# Side-chain changes in a minibinder for a GreA/GreB domain protein

The target is a GreA/GreB transcription elongation factor C-terminal domain-containing protein from Marinobacter.

Target sequence: MMMDAGFHLGSRDIDTLNAKLGRIYRNPVAPPENTARIDSTVTLINCLDSSVLTFRLTDDSDCPEAGKGDVCIGSPFGLALLGTRPGSVVKLGTSNEEGHAVVLKVENTAHQS

Starting binder: NREERRRRGVNLFNNMFDKIEEFMEEMDDLEDMFRMFRAFFEIMRERREEFGLSEGKFGRLAERAYRRFMRVIRRKLQ

This is the structural model for those sequences.
């Protein structure tokens, strides 16, 4: 698609990733249930054209682009999605011309084993 | 041309809000709903000049959206 789904982080981004994972997984106070985490399905609305997009966050380093847009938490976009909630604003790429999106829904299905 | 750009802007505003409203109808967290509306409003406001919308025209679109949003909020409060 237009977004880089593969692993592509600098050292500052690695610090951000660690901090976000800490707040989500290593915090004594659990985040709200609709907070985006690994394996979340996140639905967004693209503010450029009102299209609705759905992504699944993954920690898979191979970050396949197949299907409906798995997004690795190690990519800039995946890192941006991590920790979001409905109403969060995210950039759709690395340039301002790619625009912004608003998170509409976060689905976490931890019970499904 | 300028008229087409304005019509595209109005259509985008309305399409965005229509879709956002559909998701809000199924939401339970009022703070999430307010955050979502605020994000929508701020993003569309920043793009007002891009679409060639006057302050007044944008204001009327925003007021209509706000009334619809508050109608959803009131239903959640009942």
């Amino acid at each position: 698609m237009m977004m880089d789904a593969g692993f592509h982080l600098g050292s500052r981004d690695i610090d951000t990733l660690n901090a976000k994972l800490g707040r989500i997984y290593r915090n004594p106070v659990a985040p709200p249930e609709n907070t985006a985490r690994i394996d979340s399905t996140v639905t967004l609305i693209n503010c450029l054209d009102s299209s609705v997009l759905t992504f699944r966050l993954t920690d898979d380093s191979d970050c396949p682009e197949a299907g409906k847009g798995d997004v690795c938490i190690g990519s800039p976009f995946g890192l941006a999605l991590l920790g979001t909630r409905p109403g969060s604003v995210v950039k759709l790429g690395t340039s301002n011309e790619e625009g912004h999106a608003v998170v509409l829904k976060v689905e976490n299905t931890a019970h499904q084993s | 041309n300028r008229e087409e750009r304005r019509r595209r802007g109005v259509n985008l505003f309305n399409n965005m809000f229509d879709k956002i409203e559909e998701f809000m109808e199924e939401m339970d967290d009022l703070e999430d709903m307010f955050r979502m509306f605020r994000a929508f409003f701020e993003i569309m406001r920043e793009r007002r000049e891009e679409f060639g919308l006057s302050e007044g025209k944008f204001g009327r679109l925003a007021e209509r959206a706000y009334r619809r949003f508050m109608r959803v909020i009131r239903r959640k409060l009942q």

Every structure here is predicted, and every verdict on binding is computed from those structures rather than measured.

## Trial 1: D to S at position 32, R to H at position 47

The template, meaning the best design so far, is the starting binder. In its second helix, D32 hydrogen-bonds to target N34, forms a salt bridge with R85 and packs against P86. Binder R47 hydrogen-bonds to the backbone of target C47 and rests on L48.

With both changes installed, the binder is predicted to be far inferior, so neither is kept. S32 only grazes target N34 and P86, and H47 only grazes H100. Both side chains are probably too short to replace the lost polar links.

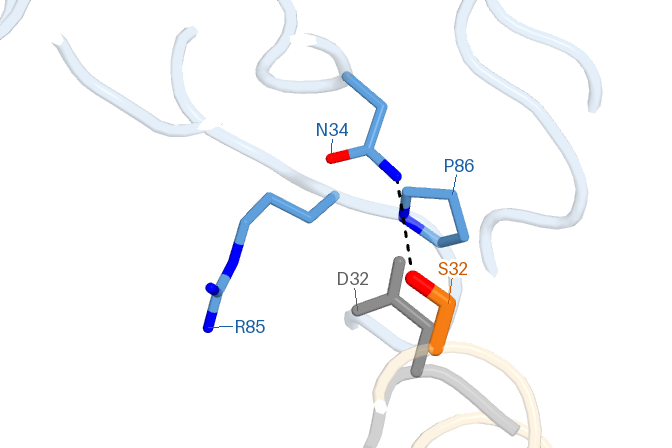
D to S at position 32 near target N34, R85 and P86, with the old side chain gray, the new one orange and target residues blue. Here and below, any dashes link polar atoms that lie close in one sampled model; only those that persist from model to model count as bonds in the text.

## Trial 2: M to T at position 16, I to V at position 43

Binder M16, in the first helix, lies against target I45, C47 and S50. Binder I43, in the second, contacts target C47 and V89.

The predicted direction for binding is upward, and this variant becomes the template. T16 keeps target I45 and hydrogen-bonds to S50 through both side chain and backbone. V43 keeps its partners and adds target H100, although binder R47 loses its bond to C47. Smaller side chains may let the helices settle against the target, but either change could be responsible.

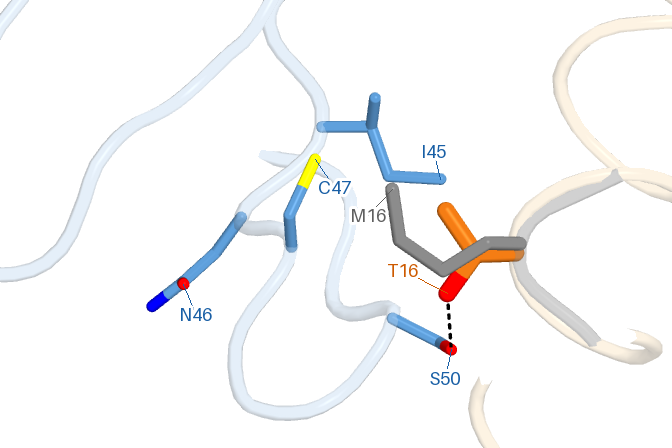
M to T at position 16, with target I45, N46, C47 and S50.

## Trial 3: D to E at position 29, F to Y at position 51

Binder D29, in the loop between the first two helices, has no steady target contact in this template. Binder F51, in the second helix, just brushes target C47.

With this pair, the binder is expected to bind less avidly, and the template stays. E29 finds no partner, Y51 only brushes target C47 and L48, and binder R35 gains contact with target R85. These small differences don't explain the loss.

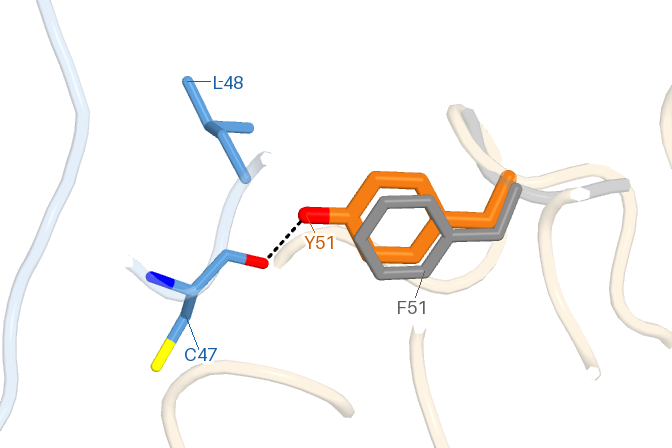
F to Y at position 51, with target C47 and L48.

## Trial 4: L to W at position 12, M to L at position 36

Binder L12, in the first helix, leans on target L48 and D49. Binder M36, in the second, covers target P86, G87 and L104.

Introducing these changes sharply lowers predicted affinity, so both are dropped. The binder no longer has a reliable modelled position on the target. Tryptophan may be too bulky, or leucine's branching may fit poorly at 36.

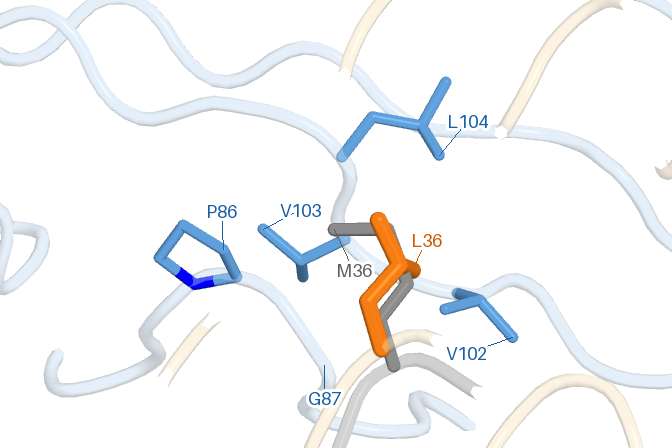
M to L at position 36, with target P86, G87 and V102 to L104.

## Trial 5: R to I at position 35, A to M at position 39

These residues sit one turn apart in the second helix. Binder R35 hydrogen-bonds to the backbone of target P86 and contacts G87, close to the like charge of R85. Binder A39 rests on target V102.

With both installed, the binder is modelled as far inferior, and the template stands. No convincing complex emerges. Isoleucine removes the charge repulsion but cannot make arginine's hydrogen bond, and methionine may not fit where a methyl group sat.

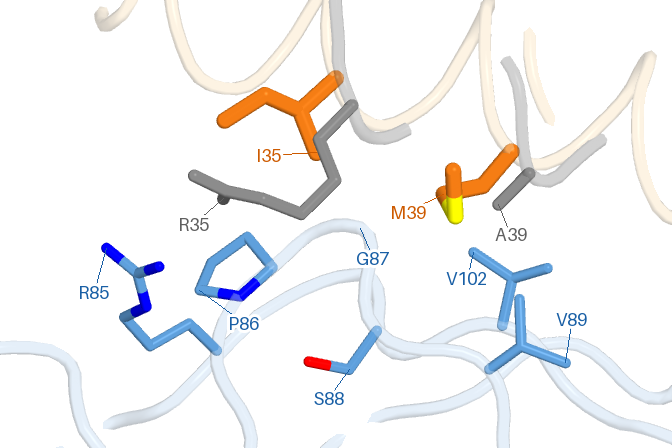
R to I at position 35 and A to M at position 39, with target R85 to V89 and V102.

## Trial 6: A to Y at position 39, M to L at position 44

Binder A39 meets target V102, while M44, further along the helix, hardly reaches target C47.

Predicted binding heads steeply downward, and the pair is discarded. The binder's placement becomes uncertain. Methionine to leucine is a mild change at a marginal contact, so I suspect the tyrosine ring, which could hold the helix off the target.

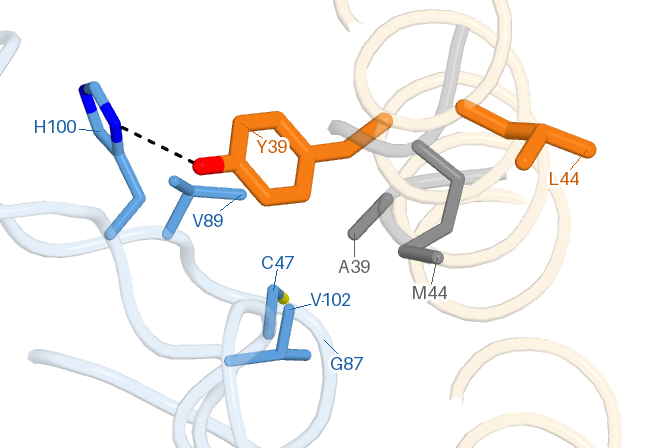
A to Y at position 39 and M to L at position 44, with target C47, G87, V89, H100 and V102.

## Trial 7: K to I at position 19, A to P at position 39

Binder K19, in the first helix, lies along target I45 and S50 and hydrogen-bonds to the S50 backbone. Binder A39 sits on target V102.

This binder is predicted to bind far less avidly, so the template is unchanged. The model settles on no binding arrangement. Both changes are plausible causes: isoleucine lacks lysine's amino group, and proline tends to kink a helix.

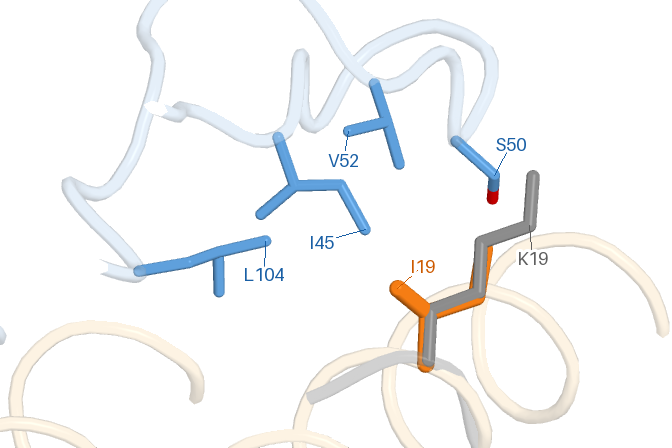
K to I at position 19, with target I45, S50, V52 and L104.

## Trial 8: F to N at position 23, A to L at position 39

Binder F23, in the first helix, spans target T43, L104 and K105. Binder A39 again starts against target V102.

Introducing the pair greatly lowers computed affinity, and neither change survives. There is no dependable docked structure. Asparagine gives up a broad nonpolar surface, while leucine adds bulk. Every replacement of A39 so far has lost the docking, which suggests a tight space, though each came with a second change.

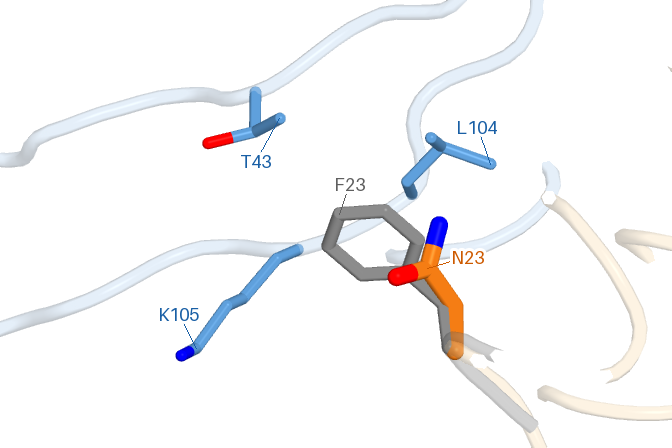
F to N at position 23, laid onto the earlier design's pose, with target T43, L104 and K105.

## Trial 9: T to M at position 16, D to E at position 29

Binder T16 contacts target I45 and hydrogen-bonds to S50. Binder D29, in the loop, has no steady partner.

With these installed, the binder is expected to prove far inferior, so T16 and D29 stay. The complex cannot be modelled with confidence. E29 did not prevent docking in trial 3, which points toward the loss of threonine's hydroxyl. Still, the starting binder docks with M16, so the surrounding residues probably matter too.

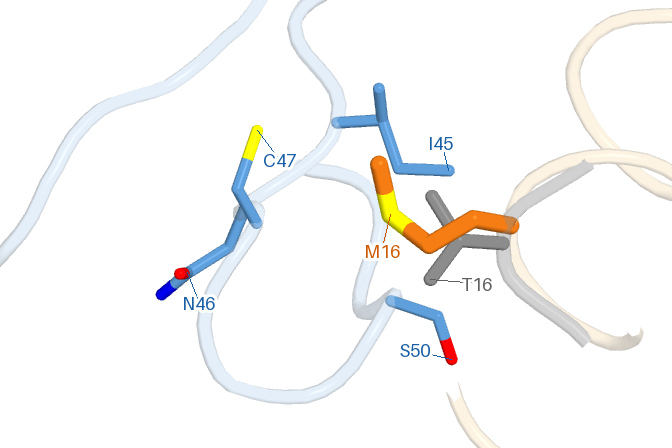
T to M at position 16, with target I45, N46, C47 and S50.

## Trial 10: M to I at position 36, E to Y at position 50

Binder M36 covers target P86, G87 and L104. Binder E50, later in the same helix, only skims target L48.

The computed trend in binding is upward, and this is the new template. I36 holds target P86 and L104 but leaves G87, while Y50 makes no steady contact. Binder A39 picks up target G87, R35 moves from G87 to R85, and L12 gains C47. The compact isoleucine may seat the helix better, though this trial cannot separate the two changes.

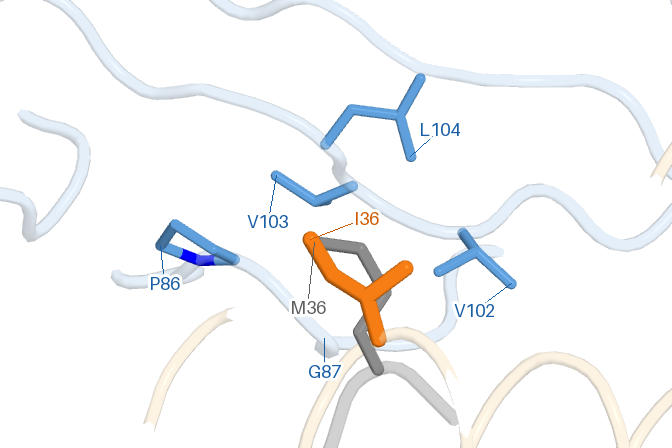
M to I at position 36, with target P86, G87 and V102 to L104.

## Trial 11: R to L at position 48, F to I at position 51

Binder R48 and F51 both belong to the second helix, and neither steadily touches the target in this template.

With this pair, the binder is predicted to bind about as before, and the template is retained. The new residues make no steady contact either, so their extra aliphatic surface apparently has nothing to pack against.

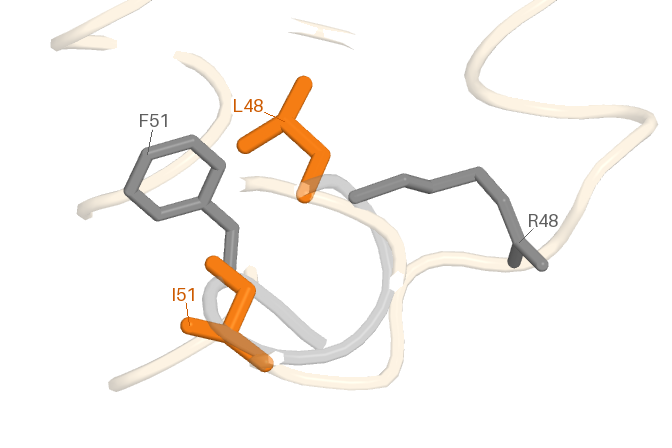
R to L at position 48 and F to I at position 51, with no target residue close enough to draw.

## Trial 12: I to M at position 36, R to E at position 45

Binder I36 sits against target P86 and L104. Binder R45, on the same helix, has no steady partner.

Introducing these changes lowers predicted affinity, so both are left behind. M36 touches the same two residues and E45 finds no stable contact, but the neighboring contacts gained in trial 10 disappear, and binder R35 returns to target G87. That implicates position 36, although the charge reversal could contribute.

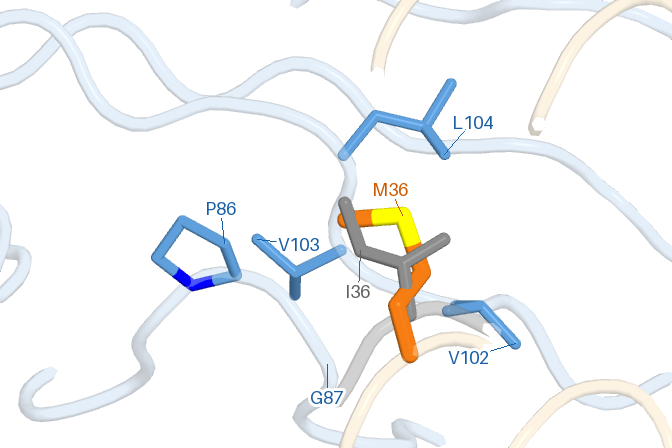
I to M at position 36, with target P86, G87 and V102 to L104.

## Trial 13: I to V at position 20, V to S at position 43

Binder I20, in the first helix, contacts target I45. Binder V43 nestles among target C47, V89 and H100.

With both installed, the binder is modelled as far inferior, and the template holds. V20 still reaches target I45, but S43 keeps only C47. Elsewhere, binder L12 gains target S50 and R35 loses R85. The likelier culprit is serine, which is too small and polar to cover valine's patch.

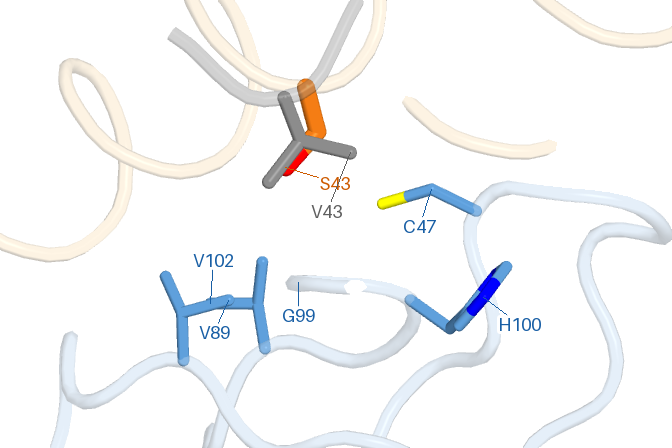
V to S at position 43, with target C47, V89, G99, H100 and V102.

## Trial 14: N to R at position 11, I to M at position 36

Binder N11, in the first helix, has no steady target contact. Binder I36 rests on target P86 and L104.

The predicted direction for binding is downward, so the template remains. R11 finds no partner, M36 adds target G87, and the neighboring contacts revert as in trial 12. The same result with a different companion change strengthens the case for isoleucine, even though methionine itself touches more of the target here.

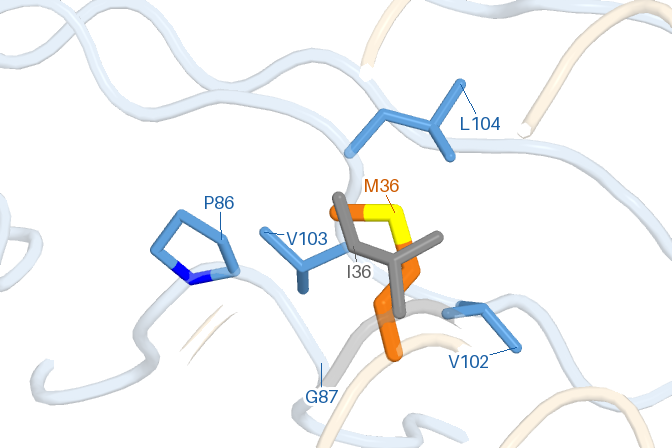
I to M at position 36, with target P86, G87 and V102 to L104.

## Trial 15: F to Q at position 23, F to Y at position 40

Binder F23 lies on target T43 and L104. Binder F40, in the second helix, just reaches target V102.

This variant is expected to bind far less avidly and is set aside. The binder shifts on the target, with Q23 only grazing target L104 and K105 and Y40 still marginal at V102. Losing the ring at 23 probably removes an anchor, though the new hydroxyl at 40 could also disturb packing.

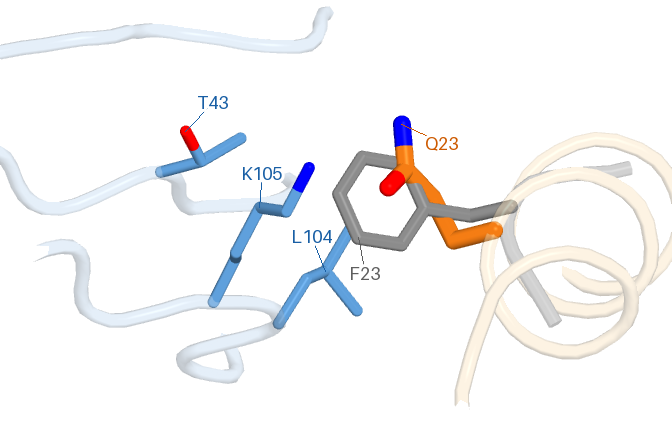
F to Q at position 23, with target T43, L104 and K105.

## Trial 16: L to R at position 12, F to L at position 23

Binder L12 contacts target C47, L48 and D49, while binder F23 contacts target T43 and L104.

Introducing the pair lowers computed affinity, and neither is adopted. R12 only brushes target L48 and S50 and forms no salt bridge with D49. L23 keeps target L104 but loses T43. Thinner nonpolar packing at both sites is the likely cost.

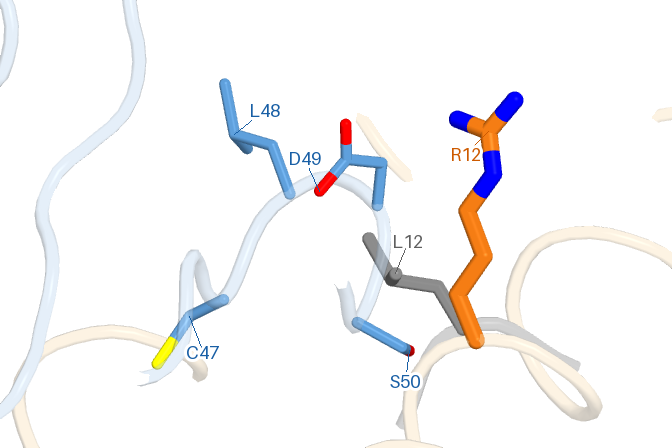
L to R at position 12, with target C47, L48, D49 and S50.

## Trial 17: E to W at position 31, V to I at position 43

Binder E31, in the second helix, forms a salt bridge with target R85. Binder V43 contacts target C47, V89 and H100.

With these installed, the binder is predicted to be inferior, so the template stays. W31 has no steady contact, while I43 keeps valine's partners. Binder I36 gains target V102, and A39 loses G87. The missing salt bridge is a natural explanation, but the larger isoleucine may also nudge the helix.

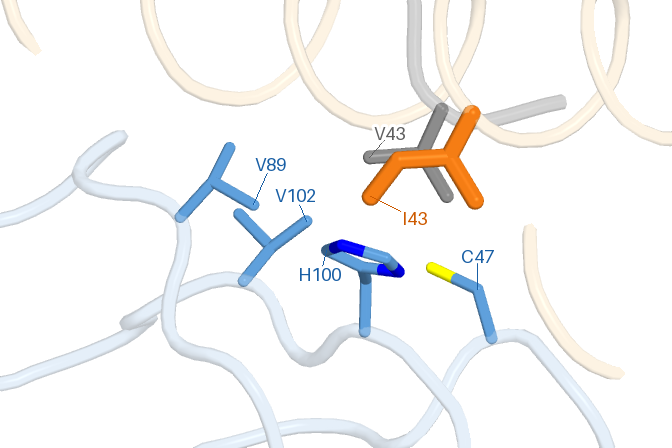
V to I at position 43, with target C47, V89, H100 and V102.

## The final design

The best design is the template from trial 10, which carries M to T at position 16, M to I at position 36, I to V at position 43 and E to Y at position 50. It is predicted to bind far better than the starting binder, with a confidently modelled interface.

Final binder: NREERRRRGVNLFNNTFDKIEEFMEEMDDLEDMFRIFRAFFEVMRERREYFGLSEGKFGRLAERAYRRFMRVIRRKLQ

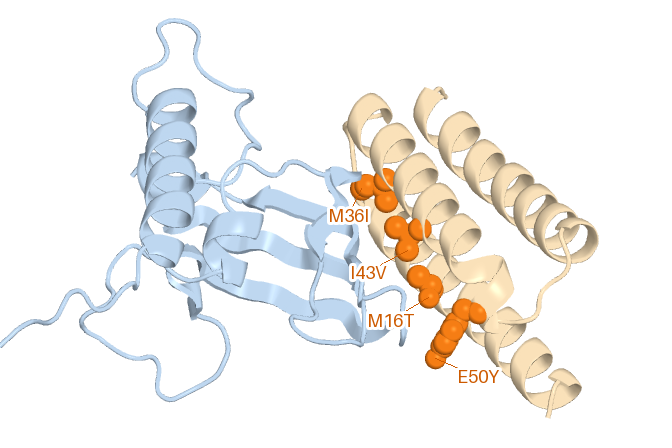
The final complex, with the target pale blue, the binder pale orange and side chains that differ from the start as orange spheres.

## What this target wants

The predictions favor two helices with closely fitted side chains, although the paired changes make each single-position preference an inference. On the binder's first helix, they favor leucine at 12 against target C47 to D49, threonine at 16 and lysine at 19 for hydrogen bonds to target S50, an aliphatic residue at 20 on target I45, and phenylalanine at 23 over target T43 and L104.

On the second helix, they favor compact nonpolar residues: isoleucine at 36 on target P86 and L104, alanine at 39 against G87 and V102, and valine at 43 among C47, V89 and H100. Polar links flank this patch, with binder E31 pairing with target R85, D32 bonding to N34, and R35 and R47 reaching the backbones of P86 and E98.

The predictions argue against bulk or proline at binder position 39, polar replacements at 23 or 43, tryptophan or arginine at 12, methionine at 16 or 36, and giving up those polar links. Changes at binder positions 48 and 51, which make no steady target contact in the final design, bring no predicted gain.